Redesigning a nanobody against a TrmB domain protein

The target is a transcription regulator TrmB N-terminal domain-containing protein from Thermoplasmata, with the sequence: MFTWIFGENPFVKVLDFMTDHLDYDYSVSDIAEYSEVSRPSVYRVLPALLEKGIIAKTREVGNSTMYKLDTGNSVVRQMLKFDFELSRLIAESEKVPQATVQKTSAKKNARPQTRHSGVATFS

The starting binder is a nanobody, numbered sequentially along its chain: QVQLQESGGGLVQAGGSLRLSCAASGSTISANYMTWYRQAPGKQREWVATMFLGLPDEYASSVEGRFTLSRDNAKNTVYLQMNSLKPEDTAVYYCNLQRHGRHYWGQGTQVTVSS

Co-folded model of the target and the binder:
């Protein structure tokens, strides 16, 4: 929902992807692919997110560092609540009321969910 | 692609119970939250309850204490247990998932509460 209200810049796109995908950690390449941001832009965005504790490094896999949203951070938890309130605003306004009448999405959202199963982080 | 399918609706007398199910297909239920809405004829769609990943579940004041969310990860399914049902709970119930600003809706399941 963050790109909906704040715009389509690389920082917001990366943040929006990470807030939508809590159940797994991601490489820079994964983040770039799924947020639709260039790898150089991801490298420019990540340091600010790390410094603020919005994301954290989780592990090293080969030559790749993995990153995940830090749901232990109270600011992150408020961001998730805000994202829900934006979603509710749209849903109650009936802007997309008939899922059976309008198209179903054929696009995948994030590839990595299938690697580690969807059970990983749902509390 | 993600598809949601509600089930478990029906006709029940006031004070009765129903359990609604929302099964996701095409992917796992790994979203940050999943939400139940309801819509009675001629009324606006209203929020009922939300299951959060990593936060307490939240309920509309009209259903709090009567409705309970739960989840079965193995079945990729979220449940809404509805107890002490009232005629005002009569509506089509929809489950909803949001990713990247896109909403996914089920077809809805009718709940009718009679006296």
């Amino acid at each position: 929902m963050f790109t909906w209200i704040f715009g389509e810049n690389p920082f917001v796109k990366v943040l929006d992807f990470m807030t939508d995908h809590l159940d797994y950690d991601y490489s820079v390449s994964d983040i770039a692919e799924y947020s639709e941001v260039s790898r150089p832009s991801v490298y420019r965005v990540l340091p600010a997110l790390l410094e603020k504790g919005i994301i954290a490094k989780t592990r090293e896999v080969g030559n790749s560092t993995m990153y995940k949203l830090d749901t232990g951070n109270s600011v992150v938890r408020q961001m998730l609540k805000f994202d829900f309130e934006l979603s509710r605003l749209i849903a109650e306004s009936e802007k997309v009321p008939q899922a059976t009448v309008q198209k179903t999405s054929a696009k995948k959202n994030a590839r990595p969910q299938t690697r580690h199963s969807g059970v990983a982080t749902f509390s | 692609q993600v598809q949601l399918q509600e089930s478990g609706g029906g006709l029940v007398q006031a004070g009765g119970s129903l359990r609604l199910s929302c099964a996701a297909s095409g992917s796992t239920i790994s979203a940050n939250y999943m939400t139940w809405y309801r819509q009675a004829p001629g009324k606006q769609r209203e929020w009922v309850a939300t299951m959060f990943l990593g936060l307490p579940d939240e309920y509309a004041s009209s259903v709090e204490g009567r409705f309970t969310l739960s989840r079965d990860n193995a079945k990729n399914t979220v449940y809404l247990q509805m107890n002490s049902l009232k005629p005002e709970d009569t509506a089509v119930y929809y489950c909803n998932l949001q990713r990247h600003g896109r909403h996914y809706w089920g077809q809805g399941t009718q709940v009718t509460v009679s006296s």

The site centers on a target helix spanning Arg77 to Glu92, along with target Met1 and the stretch from Thr19 to Asp23. The nanobody meets it with all three CDR loops and part of its framework. Each variant carries replacements in the binder and is compared with the template, the best design so far. All structures and outcomes here reflect a prediction model's view of the interface, and none is a lab measurement.

Problem: Would replacing Tyr33 with Phe and Tyr104 with Phe make a stronger or a weaker candidate?

Solution: Weaker, by prediction, and the model cannot place it reliably. Tyr33 in CDR1 hydrogen-bonds to target Asp83 and lies against Phe84 and Ser87. Phe keeps the ring but lacks the hydroxyl, a plausible cost. Tyr104 in CDR3 has no steady target contact, though its replacement could also contribute.

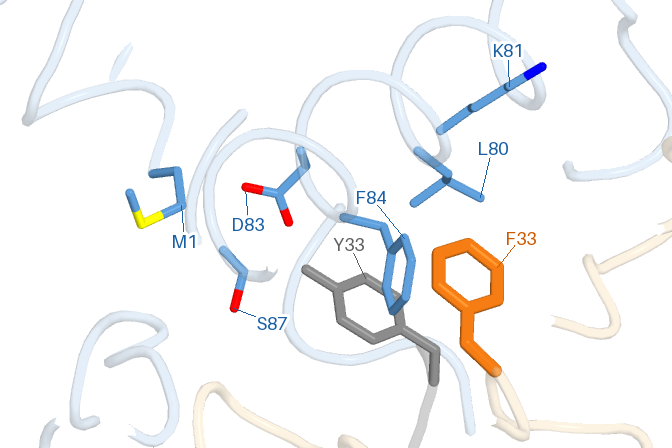
Tyr33 to Phe near target Asp83, Phe84 and Ser87, with the old side chain gray, the new one orange and target residues blue. Each close-up shows one of several predicted models, with close polar atoms joined by dashes; the text counts only contacts that most of the models share.

Problem: How should Tyr33 to Arg with Leu53 to Phe rank against the template?

Solution: Below it, with weaker predicted binding and no dependable pose. Arg might pair with target Asp83, but it lacks Tyr's aromatic ring beside Phe84. In CDR2, Phe adds bulk where Leu53 touches target Leu22. Either could be responsible.

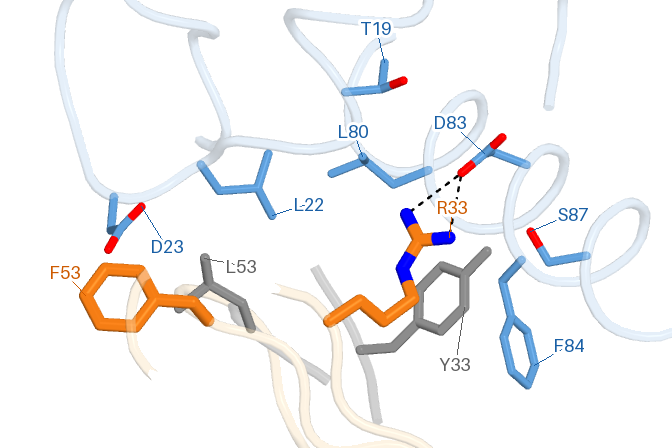
Tyr33 to Arg and Leu53 to Phe, with target Leu22, Asp83 and Phe84.

Problem: If the budget covers only improvements, does Leu53 to Lys with Gln98 to Tyr qualify?

Solution: It doesn't; predicted binding is about flat. Lys53 keeps the contact with target Leu22 and adds a salt bridge to Asp23. In CDR3, Tyr98 hydrogen-bonds to the backbone of target Met1 but gives up Gln's contact with Ser87, which bonds to binder Tyr33 in the shifted pose. Exposed polar pairs must compete with water, which may explain the lack of gain.

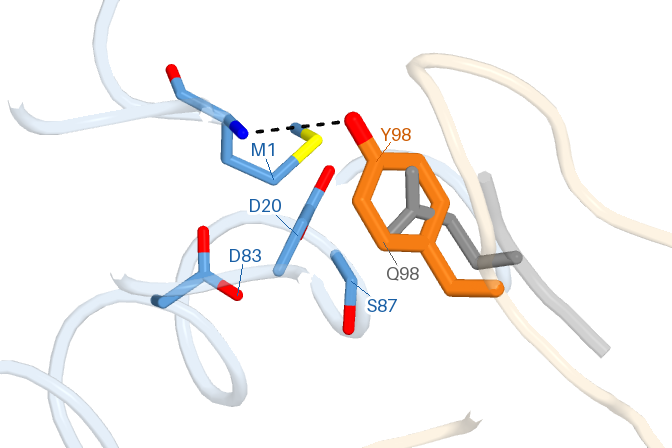
Gln98 to Tyr, with target Met1, Asp83 and Ser87.

Problem: Would Gly54 to Ala with Gly101 to Ser make the binder better?

Solution: Probably, yes, and by a large predicted margin. Gly54 in CDR2 only grazes target Arg77, whereas Ala54 rests against Thr71. Ser101 in CDR3 extends a faint contact with target Met1 to Thr3 and Trp4. The pose shifts, bringing framework Trp105 against target Pro97. Replacing flexible glycines may also steady the loops, though the two effects cannot be separated. This variant becomes the template.

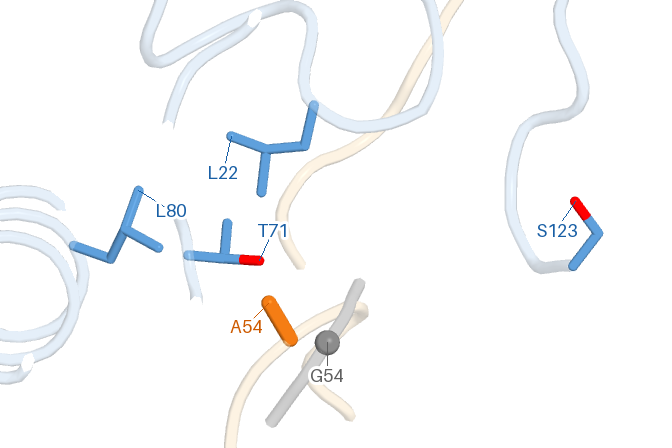
Gly54 to Ala, with target Leu22, Thr71 and Leu80.

Problem: Does Ala31 to Glu with Ser101 to Ala help, hurt or do nothing?

Solution: It hurts badly in the prediction, leaving the placement uncertain. Ala101 lacks the hydroxyl that Ser holds near target Met1, Thr3 and Trp4. Ala31 has no steady contact, but Glu adds negative charge to CDR1, which lies near target Asp20 and Asp23. Both are possible causes.

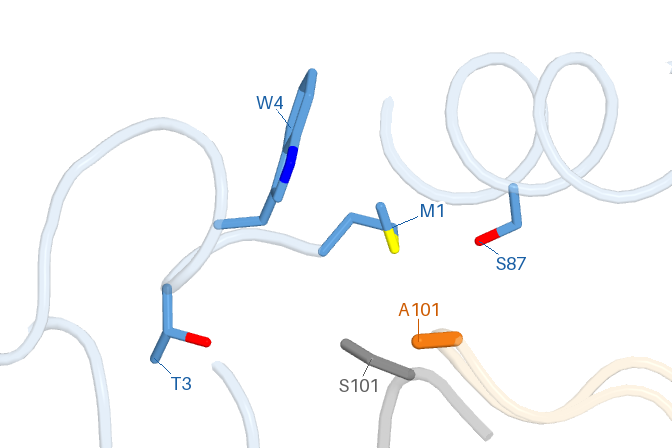
Ser101 to Ala, with target Met1, Thr3 and Trp4.

Problem: Is a variant with Tyr33 to Val and Thr35 to Val a stronger or a weaker candidate?

Solution: Much weaker, the model suggests, and it settles on no clear pose. Val33 cannot hydrogen-bond to target Asp83 through its side chain and offers less surface to Phe84 and Ser87. Thr35 only brushes target Phe84 and resembles Val in shape, so position 33 is the likelier cause.

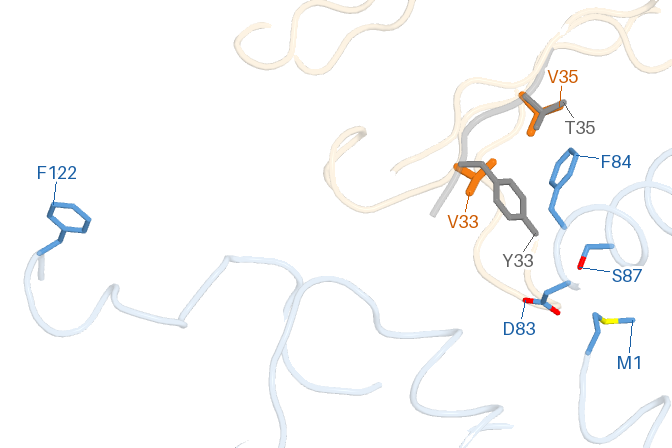
Tyr33 to Val and Thr35 to Val, with target Asp83, Phe84 and Ser87.

Problem: Where does Phe52 to Tyr with Leu55 to Asp rank against the template?

Solution: Far below it in predicted binding, without a trustworthy pose. In CDR2, Phe52 lies against target Phe84, and Leu55 against Arg77, Leu80 and Lys81. Asp might seem suited to those basic residues, but it probably cannot replace Leu's nonpolar packing. The hydroxyl added at 52 may also fit poorly.

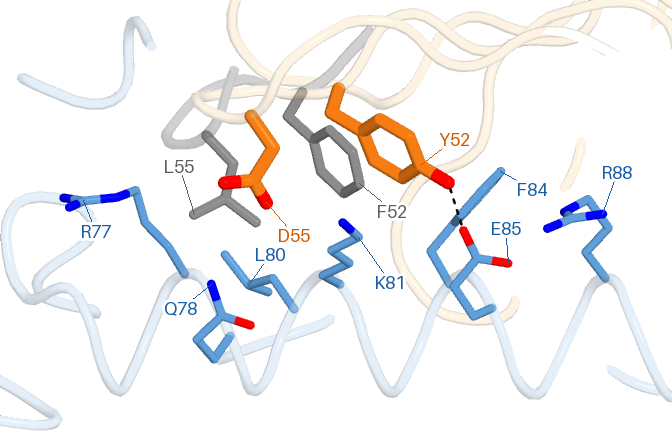
Phe52 to Tyr and Leu55 to Asp, with target Arg77, Leu80, Lys81 and Phe84.

Problem: Does Ser30 to Ala with Thr35 to Met earn a place in a budget reserved for improvements?

Solution: It doesn't; predicted binding goes down. In CDR1, Ala30 loses Ser's faint contact with target Asp20, while Met35 reaches Phe84 more fully than Thr does. The pose shifts, adding contacts with target Ser87, Arg88 and Ile90 but breaking the backbone hydrogen bond from framework Trp47 to target Glu92. That trade may be unfavorable, although the contacts give no clear explanation.

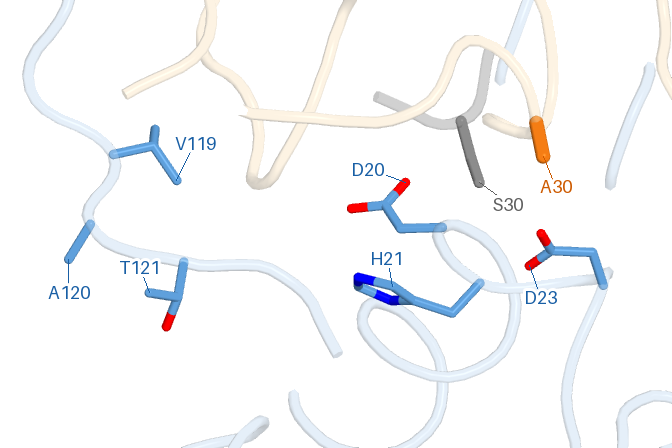
Ser30 to Ala, with target Asp20, His21 and Asp23.

Problem: Would Tyr33 to Glu with Arg102 to Gln improve the binder?

Solution: Probably not; the prediction is far worse and the pose unresolved. Glu33 removes the ring beside target Phe84 and puts a negative charge where Tyr bonds to Asp83, inviting repulsion. Arg102 in CDR3 has no steady target contact, so Glu33 is the more natural suspect.

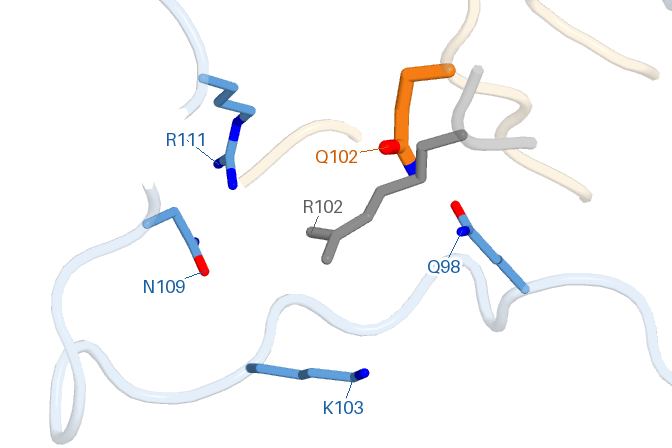
Arg102 to Gln, with the variant laid onto the earlier design's pose near target Gln98, Lys103, Asn109 and Arg111.

Problem: Is Tyr104 to Gly helpful, harmful or neutral?

Solution: Very harmful, as modelled, and no reliable pose emerges. Tyr104 makes only glancing contact with target Thr100, too little to explain this. Its side chain may instead support the shape of CDR3, which Gly would loosen. The earlier variant carrying Phe104 therefore cannot be blamed on position 33 with certainty.

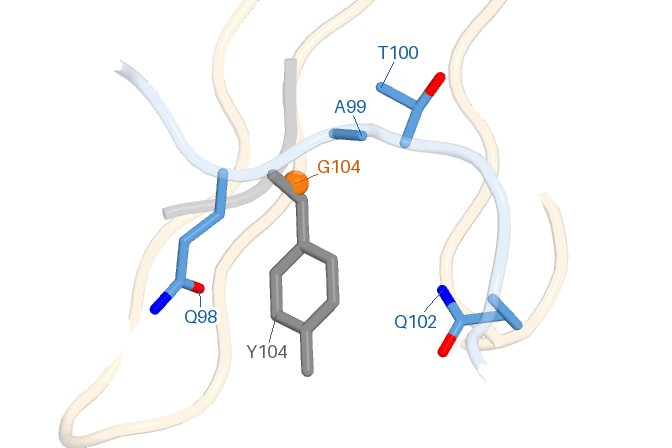
Tyr104 to Gly, with the variant laid onto the earlier design's pose near target Gln98, Ala99 and Thr100.

Problem: Would Thr28 to Ser give a stronger or a weaker candidate?

Solution: Stronger, according to the prediction. Thr28 in CDR1 has no steady contact, and Ser28 just skims target Asp23, so the benefit seems indirect. In the shifted pose, binder Ala31 pairs backbone to backbone with target Leu22, binder Asn32 hydrogen-bonds to target Asp20, and binder Ser101 to target Thr3. Some packing against target Leu22 and Asp23 is lost. Removing a methyl group may let the loop settle differently. Ser28 joins the template.

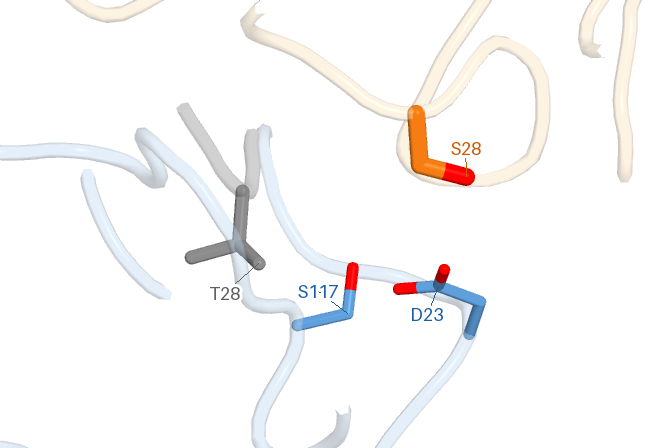
Thr28 to Ser, with the earlier binder laid onto the variant's pose near target Asp23 and Ser117.

Problem: How does His100 to Gly rank against the template?

Solution: Far below it, by prediction. Gly100 keeps this CDR3 position's backbone hydrogen bond to target Asp20 and adds one to Met1. But the pose shifts: binder Asn32 and Arg99 lose their contacts with target Asp20, and Ala31 its bond to target Leu22. His may help hold the loop in shape, an effect that new contacts elsewhere apparently cannot replace.

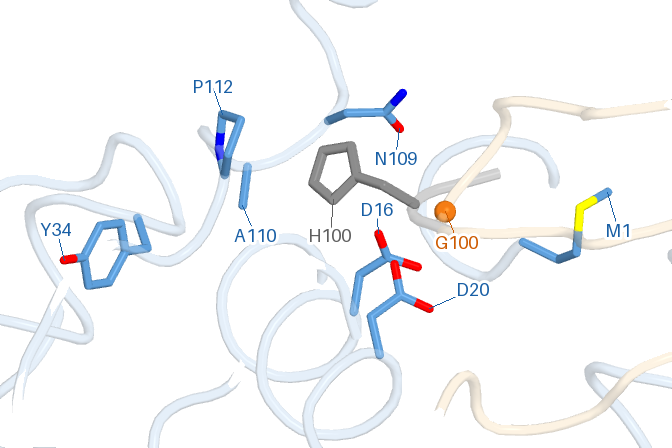
His100 to Gly, with target Met1, Asp16 and Asp20.

Problem: With funds only for improvements, does Leu55 to Asp with Arg99 to Tyr make the cut?

Solution: It doesn't; expected binding falls sharply, and the model is unsure where the binder sits. Asp55 again removes the nonpolar side chain that meets target Arg77, Leu80 and Lys81. Tyr99 removes a positive charge from CDR3 beside target Asp20. Both Asp55 variants fare badly, which implicates it without isolating it.

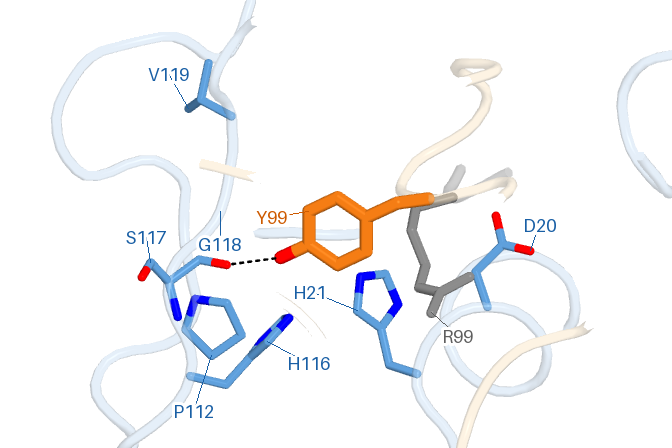
Arg99 to Tyr, with target Asp20 and His21.

Problem: Would Ser30 to Thr with His103 to Ala make a better binder?

Solution: Probably not; predicted binding looks about unchanged. Thr30 keeps Ser's contact with target Asp23. In CDR3, Ala103 loses His's contact with target Ser87 and only grazes Ala120 and Thr121. As the pose shifts, binder Tyr33 bonds to target Ser87, and CDR1 trades hydrogen bonds to target Thr19, Asp20 and Leu22 for packing against Leu22 and Leu80. These exchanges seem to balance.

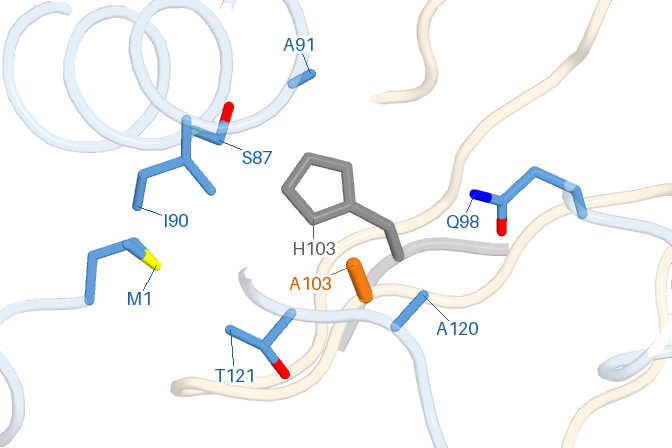
His103 to Ala, with target Ser87, Ala120 and Thr121.

Problem: Does Phe52 to Met help, hurt or leave things alone?

Solution: It hurts greatly in the model, which no longer docks the binder with confidence. Met is hydrophobic too, but it is flexible and lacks the flat ring that Phe52 sets against target Phe84. As the sole replacement, it suggests that this spot needs a particular shape.

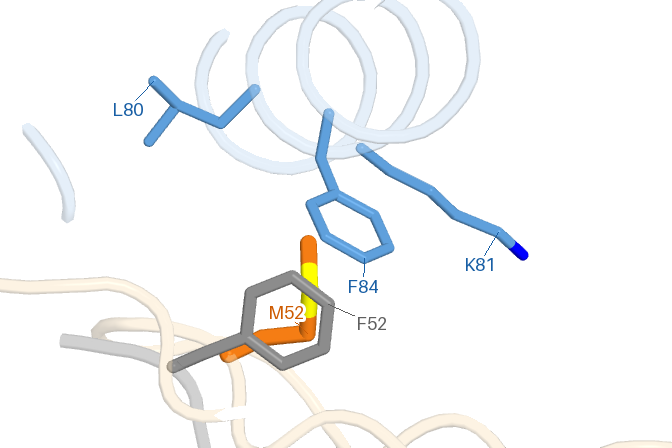
Phe52 to Met, with target Leu80, Lys81 and Phe84.

Problem: Would Ser101 to Gly with His103 to Glu be a stronger or a weaker candidate?

Solution: Far weaker, as predicted, and it takes a different pose. Ser101 hydrogen-bonds to target Met1 and Thr3, whereas Gly101 bonds through its backbone to Ser87. Position 103 moves from target Ser87 to Ala91. Losing the hydroxyl may free CDR3 from the target's N-terminus, and Glu may suit this acidic, partly nonpolar helix poorly.

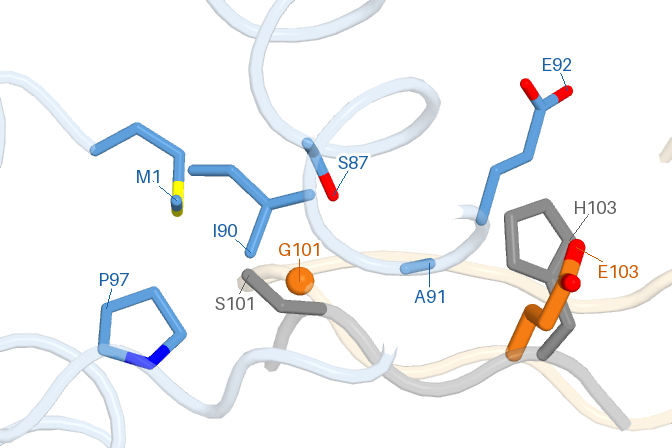
Ser101 to Gly and His103 to Glu, with the earlier binder laid onto the variant's pose near target Met1, Ser87 and Ala91.

Problem: Where should Phe52 to Leu rank against the template?

Solution: Far below it, with much poorer predicted binding and an uncertain pose. Leu's branched side chain, like Met's linear one, apparently cannot stand in for a ring against target Phe84. Hydrophobicity alone seems insufficient.

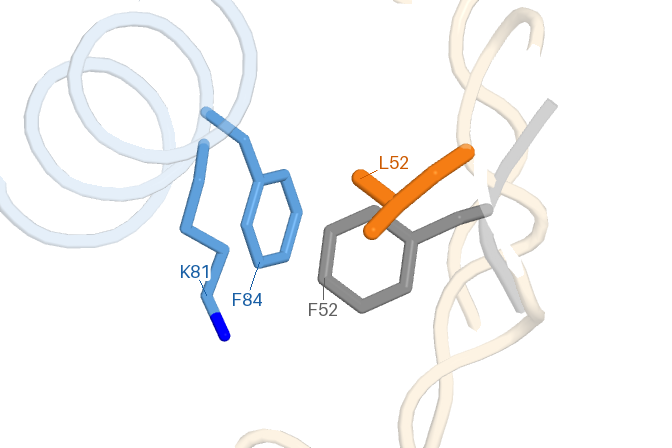
Phe52 to Leu, with target Lys81 and Phe84.

Problem: If only improvements are funded, does Ala31 to Ser with Phe52 to Asn qualify?

Solution: It doesn't; computed binding drops steeply, and no convincing pose remains. Ala31 bonds to target Leu22 through its backbone, which Ser could in principle still do. Asn52 puts a small polar group where a ring meets target Phe84. Given the single replacements at 52, that probably suffices to explain the loss.

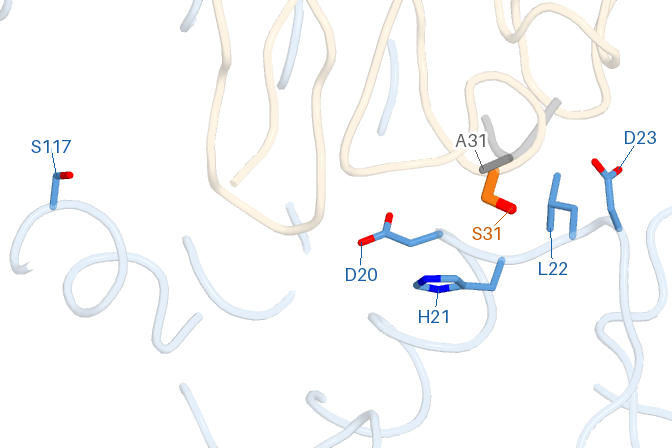
Ala31 to Ser, with target Asp20, Leu22 and Asp23.

Problem: Would Ser30 to Asn with His103 to Phe make the binder better?

Solution: Probably, yes; predicted binding improves. Phe103 keeps His's contact with target Ser87 and also reaches Met1 and Ile90, nonpolar partners that suit its ring. Asn30 touches target Asp23 more lightly than Ser does. In the shifted pose, CDR1 gives up hydrogen bonds to target Thr19, Asp20 and Leu22, while binder Asn32 settles against target Leu22 and Leu80 and bonds to the Leu80 backbone. Phe103 is a plausible source of the gain, though it is not tested alone. Both replacements are kept.

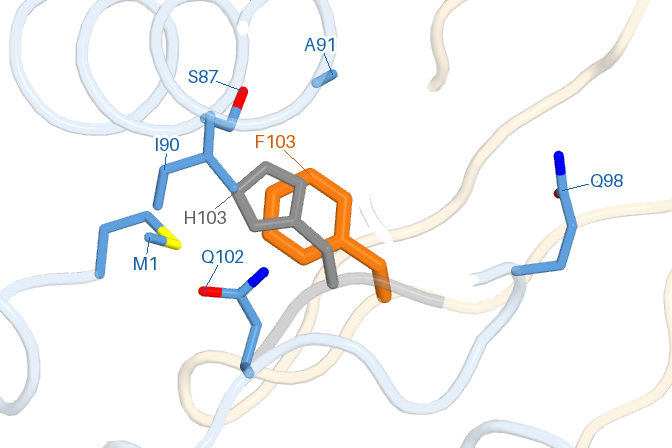
His103 to Phe, with target Met1, Ser87 and Ile90.

This last template is the best design overall, predicted to bind far better than the start and with a confidently modelled interface. It carries Thr28 to Ser, Ser30 to Asn, Gly54 to Ala, Gly101 to Ser and His103 to Phe, giving the sequence: QVQLQESGGGLVQAGGSLRLSCAASGSSINANYMTWYRQAPGKQREWVATMFLALPDEYASSVEGRFTLSRDNAKNTVYLQMNSLKPEDTAVYYCNLQRHSRFYWGQGTQVTVSS

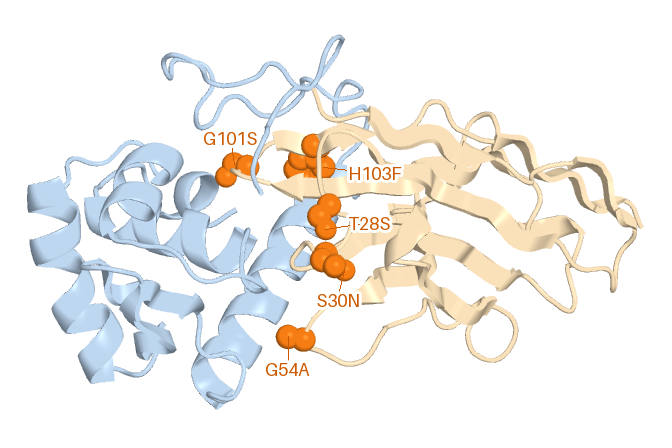
The whole final complex, with the target pale blue, the binder pale orange and side chains that differ from the start as orange spheres.

The predictions favor a binder that covers target Phe84 and its helix with aromatic and nonpolar side chains. The clearest preference is for Phe at binder position 52. They also favor Tyr33, offering a ring to Phe84 and a hydroxyl to Asp83, and Leu55 against target Arg77, Leu80 and Lys81, although both are tested only in paired replacements. Framework Tyr37, Trp47 and Trp105 cover the far end of the helix and are never varied.

Around that core, the predictions favor Ser28 in CDR1, Ala54 by target Thr71, Arg99 and His100 by target Asp20 and His21, Ser101 bonding to the target's N-terminus, and Phe103 against target Met1 and Ile90. They argue against losing the ring at 52 and against Gly at 100 or 104. Every variant with an acidic residue at 31, 33, 55 or 103 also fares badly, though each carries a second change. Extra salt bridges and hydrogen bonds are no guarantee of better predicted binding, and residues that hardly reach the target can still matter, probably by shaping the loops that do.